Client: Which surface of the target, Aec77 from Enterobacterales, does this 86-residue minibinder cover?

Target sequence: MKLSMTVEADAVTMQALNMGRIAVDIDGIELADLIDVVCDNGYSLRVADEPGRLVVEDPLPSAARLNGIQCSTAHISEADNNLLFTLSHQHEDFGESEWITYTGSGYLLRLDAWSFPVLRLKHLGLSKACRRLVVTLMRHYSVGIVHLDAFGEVLPGFDIFDW

Starting binder: SNPFVYVEAEAKIIGGDGSGDPLELDTDVEIDKETLTVTVTVTVTRGDETETITIELSENDPNKDVDVVLPDGSLVKVDVDIDIFV

Consultant: It covers a mostly helical patch, with hydrophobic residues such as V118, L119 and V135, positively charged K122, K128, R131, R132 and R139, and F116 on an adjoining loop. The binder meets it mainly with strands 1 and 6. All structures and outcomes here come from computer prediction, with nothing measured in a lab.

Client: Each candidate is compared with the template, the best design so far. What does F85L do, in strand 6?

Consultant: It scores below the starting template. The binder's F85 lies against the target's V118, K128, R131, R132 and V135, and with leucine the complex cannot be modelled reliably. A smaller, branched side chain probably covers that surface less well than a flat ring.

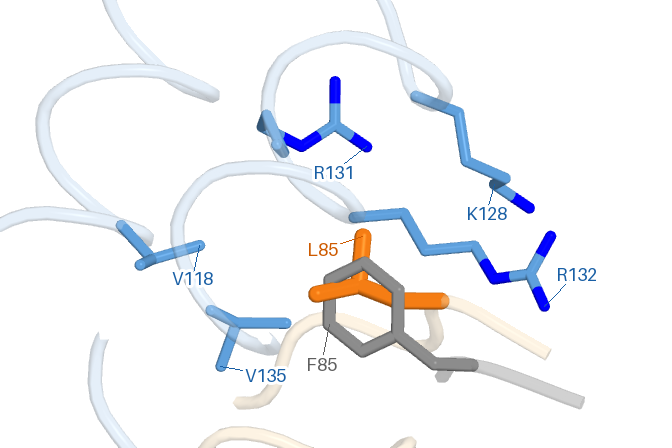
F85L, with the old side chain in gray, the new one in orange, and target residues V118, K128, R131, R132 and V135 in blue. Each close-up shows one of several predicted models, with close polar atoms joined by dashes; the description keeps to bonds found in a majority of the models.

Client: And D83Y together with I84Y, on the same strand?

Consultant: The pair scores far below the template. The binder's D83 forms salt bridges with the target's K128 and R131, while I84 makes a backbone hydrogen bond to K128. The candidate has no dependable pose. Lost charge or added bulk could be responsible, and the two mutations cannot be judged separately.

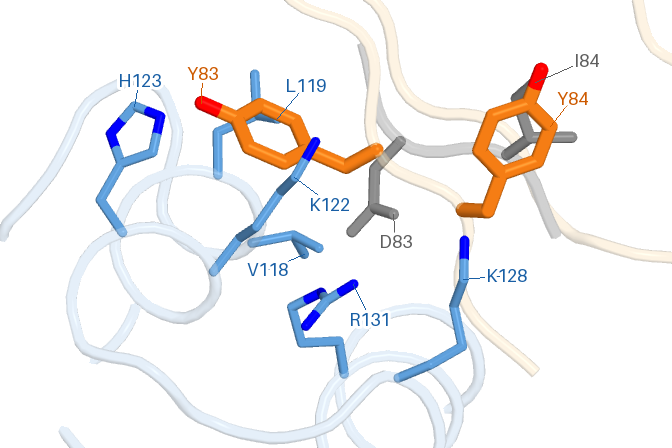
D83Y and I84Y laid onto the earlier pose, near target residues K122, K128 and R131.

Client: How about D79Q, earlier in strand 6?

Consultant: This candidate scores above the template and takes its place. Neither side chain holds a steady target contact, but strand 1 settles differently. The binder's E8 gains packing against the target's V118 and a hydrogen bond to its backbone, while the binder's Y6 leaves target residues F116, V118 and L119 and reaches R139. The benefit appears indirect, and its cause is unclear.

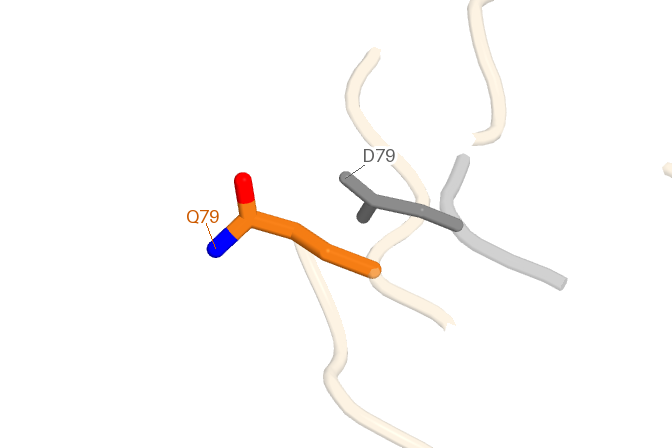
D79Q, with no target residue near enough to be drawn.

Client: What comes of combining F85Y and V86A at the binder's end?

Consultant: They score far below the template, and the model finds no convincing placement. In the template, F85 sits among the target's V118, K128, R131, R132 and V135, and V86 hydrogen bonds through the backbone to R132. Tyrosine's hydroxyl may fit that site poorly, though the alanine could also contribute.

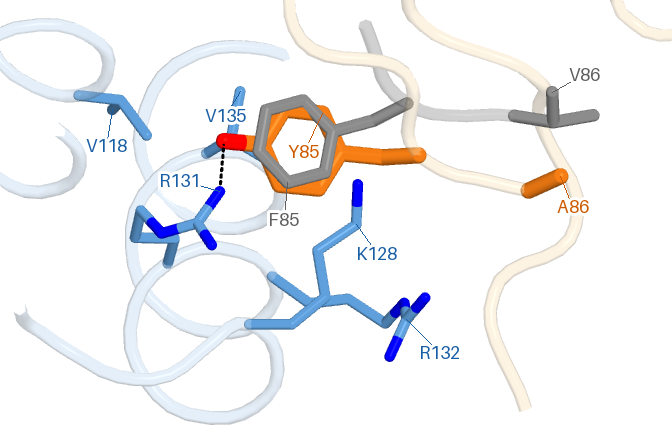
F85Y and V86A beside target residues V118, K128, R131, R132 and V135.

Client: What about D81Y, in strand 6?

Consultant: It scores far above the template and is carried forward. The binder's D81 has a salt bridge to the target's K122, a hydrogen bond to H123, and packing against L119 and H123. Tyrosine instead rests on F116, V118, L119 and the long side chain of K122. Covering this largely hydrophobic patch seems to outweigh the lost polar bonds, including the backbone bond from the binder's I82 to K122. The binder's Y6, E8 and Q79 also gain contacts, with the target's V118, P117 and F116 respectively.

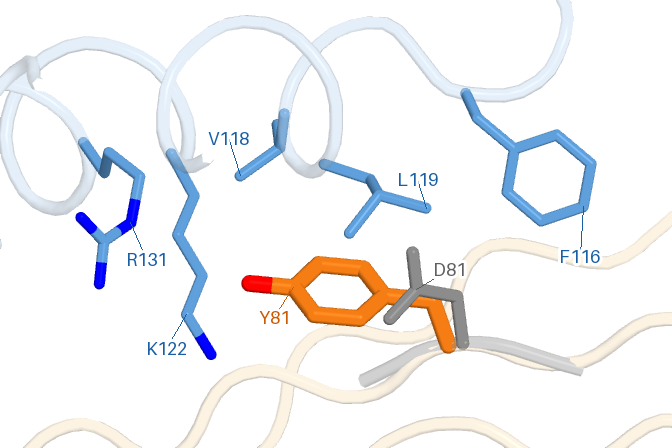
D81Y, with the old binder laid onto the new pose, beside target residues F116, V118, L119 and K122.

Client: How does D26E fare, in strand 2?

Consultant: It scores level with the template, so D26 stays. Neither acid keeps up any contact with the target, which probably leaves the extra methylene with little to affect.

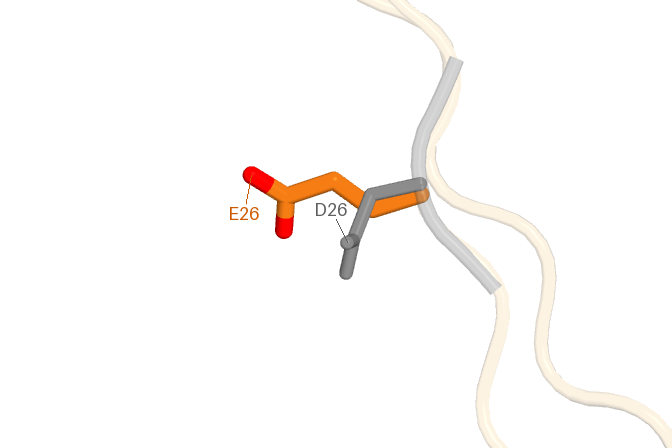
D26E, with no target residue within drawing range.

Client: And E8K, in strand 1?

Consultant: That one scores far below the template. The binder's E8 lies along the target's F116, P117 and V118 and hydrogen bonds to the backbone of V118 and L119. A carboxylate can accept bonds from backbone NH groups, whereas lysine's amine cannot, which likely explains the drop. Lysine only grazes F116, the binder shifts, and its E10 and Q79 lose touch with that ring.

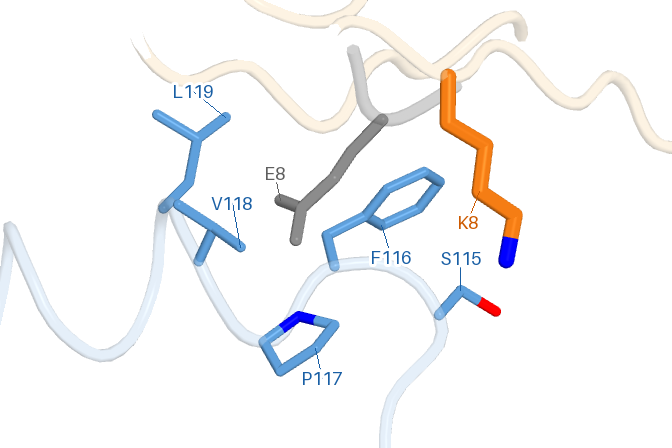
E8K next to target residues F116, P117, V118 and L119.

Client: What happens one position along, with A9L?

Consultant: The candidate scores far below the template. Alanine just brushes the target's F116, and leucine adds only a glancing contact with L119. Strand 6 picks up contacts with the target's K122 and H123, but the binder's Y6 loses V118 and M138, and its E8 loses P117. The extra bulk may unseat strand 1.

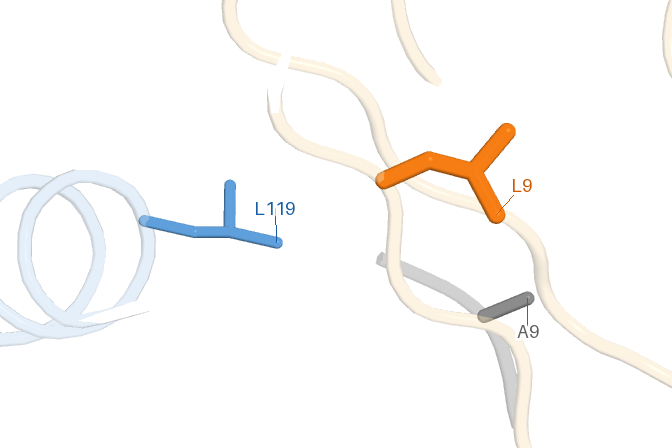
A9L, with the old binder laid onto the new pose, near target residue L119.

Client: What is the prediction for F85R?

Consultant: It scores far below the template, without a trustworthy pose. The binder's F85 here packs against the target's K128, R131, R132 and V135, so arginine would bring a positive charge among three others. Repulsion is plausible, but uncharged leucine also falls short, suggesting that the ring itself matters.

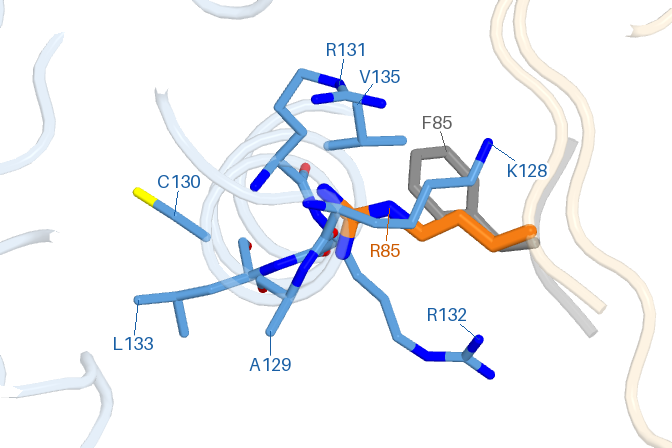
F85R laid onto the earlier pose, among target residues K128, R131, R132 and V135.

Client: And D83Q on its own?

Consultant: Alone, it scores far below the template. The aspartate's salt bridges to the target's K128 and R131 give way to a hydrogen bond with R131, and the binder's Y81 comes off the target's K122. Negative charge appears important here, which also fits the earlier candidate with tyrosine at this position.

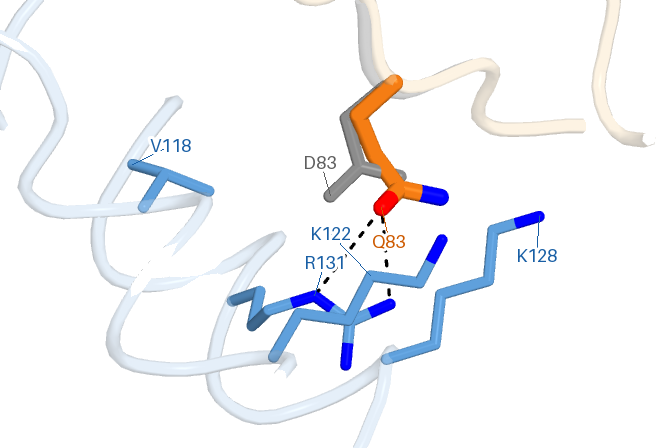
D83Q with target residues V118, K122, K128 and R131.

Client: Where does N60D land, in a binder loop?

Consultant: It scores about the same as the template and is not adopted. Neither residue engages the target steadily, so the added charge apparently has no partner on this positive surface.

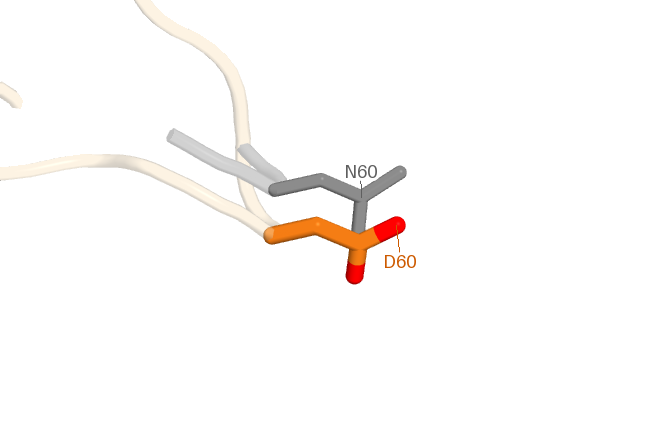
N60D, with no target residue close enough to appear.

Client: What about E10S in strand 1, with V86Q at the binder's tip?

Consultant: Together they score above the template, and both are kept. The binder's E10 touches the target's S115 and F116, while serine retains only F116. V86 has a backbone hydrogen bond to the target's R132, which glutamine merely skims. These thinner contacts do not explain the gain, and neither mutation can be credited alone.

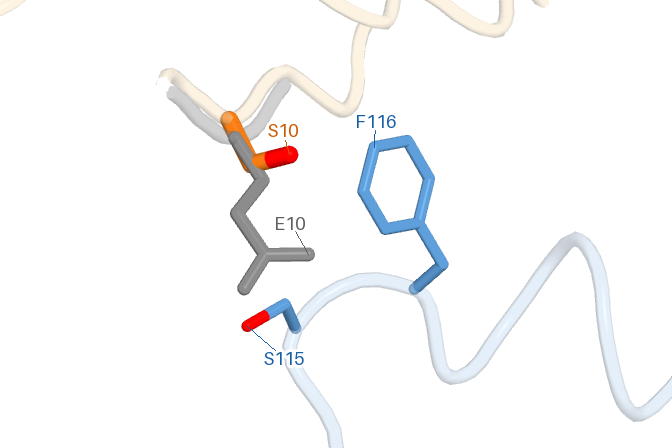
E10S beside target residues S115 and F116.

Client: How does Y81L compare?

Consultant: Leucine scores far below the template. The binder's Y81 spans the target's F116, V118, L119 and K122, and without it the placement becomes uncertain. Since tyrosine outdoes both aspartate and leucine, its broad ring probably offers more than hydrophobicity alone.

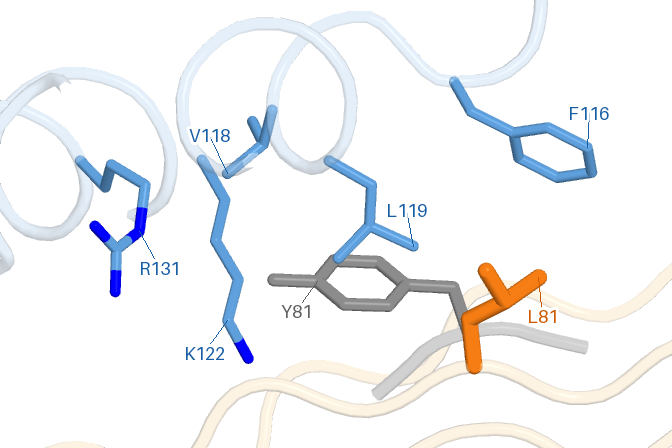
Y81L facing target residues F116, V118, L119 and K122.

Client: And E59D, in a binder loop?

Consultant: It scores on a par with the template, which keeps E59. Both acids form a salt bridge with the target's K128, so the shorter reach seems sufficient.

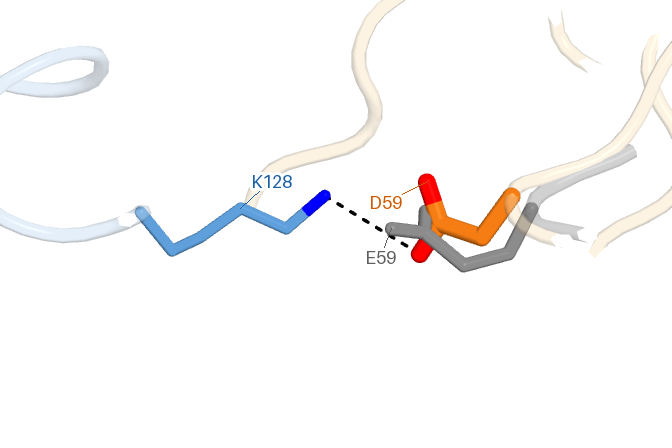
E59D alongside target residue K128.

Client: What does F4R do, in strand 1?

Consultant: This mutation scores below the template. The binder's F4 leans on the target's V135 and R139, whereas arginine makes no lasting contact. It likely gives up nonpolar packing and may be repelled by R139.

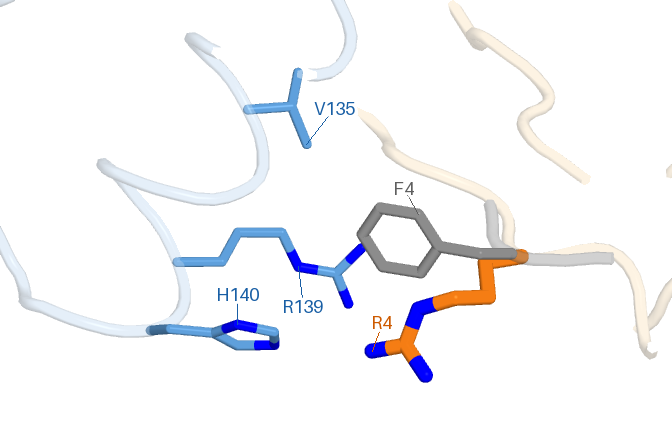
F4R near target residues V135, R139 and H140.

Client: Which design is best overall?

Consultant: The template carrying E10S, D79Q, D81Y and V86Q. It scores far above the start, with a confidently predicted interface, though whether it really binds is unknown.

Final binder: SNPFVYVEASAKIIGGDGSGDPLELDTDVEIDKETLTVTVTVTVTRGDETETITIELSENDPNKDVDVVLPDGSLVKVQVYIDIFQ

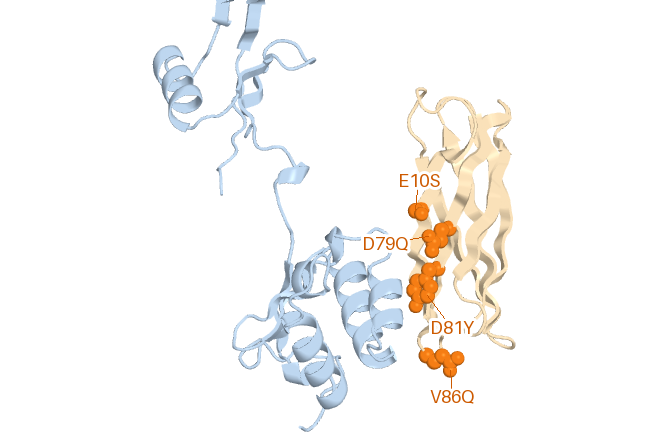
The whole final complex, with the target in pale blue, the binder in pale orange, and side chains that differ from the start as orange spheres.

Client: So what does this target want from a binder?

Consultant: The predictions favor aromatic rings on its nonpolar surfaces: the binder's Y81 over target residues F116, V118, L119 and K122, its F85 against K128, R131, R132 and V135, and its F4 on V135 and R139. The binder's Y6 also covers V118, V135 and M138, although no candidate changes it.

They also favor acids with specific partners, namely the binder's E8 at the backbone of the target's V118 and L119, and its D83 between the target's K128 and R131. Either acid serves at binder position 59. Glutamine is preferred to aspartate at 79, and S10 and Q86 are supported only as a pair.

On the binder, they argue against positive charge at 4, 8 or 85, leucine in place of the rings at 81 or 85, a neutral residue at 83, and added bulk at 9.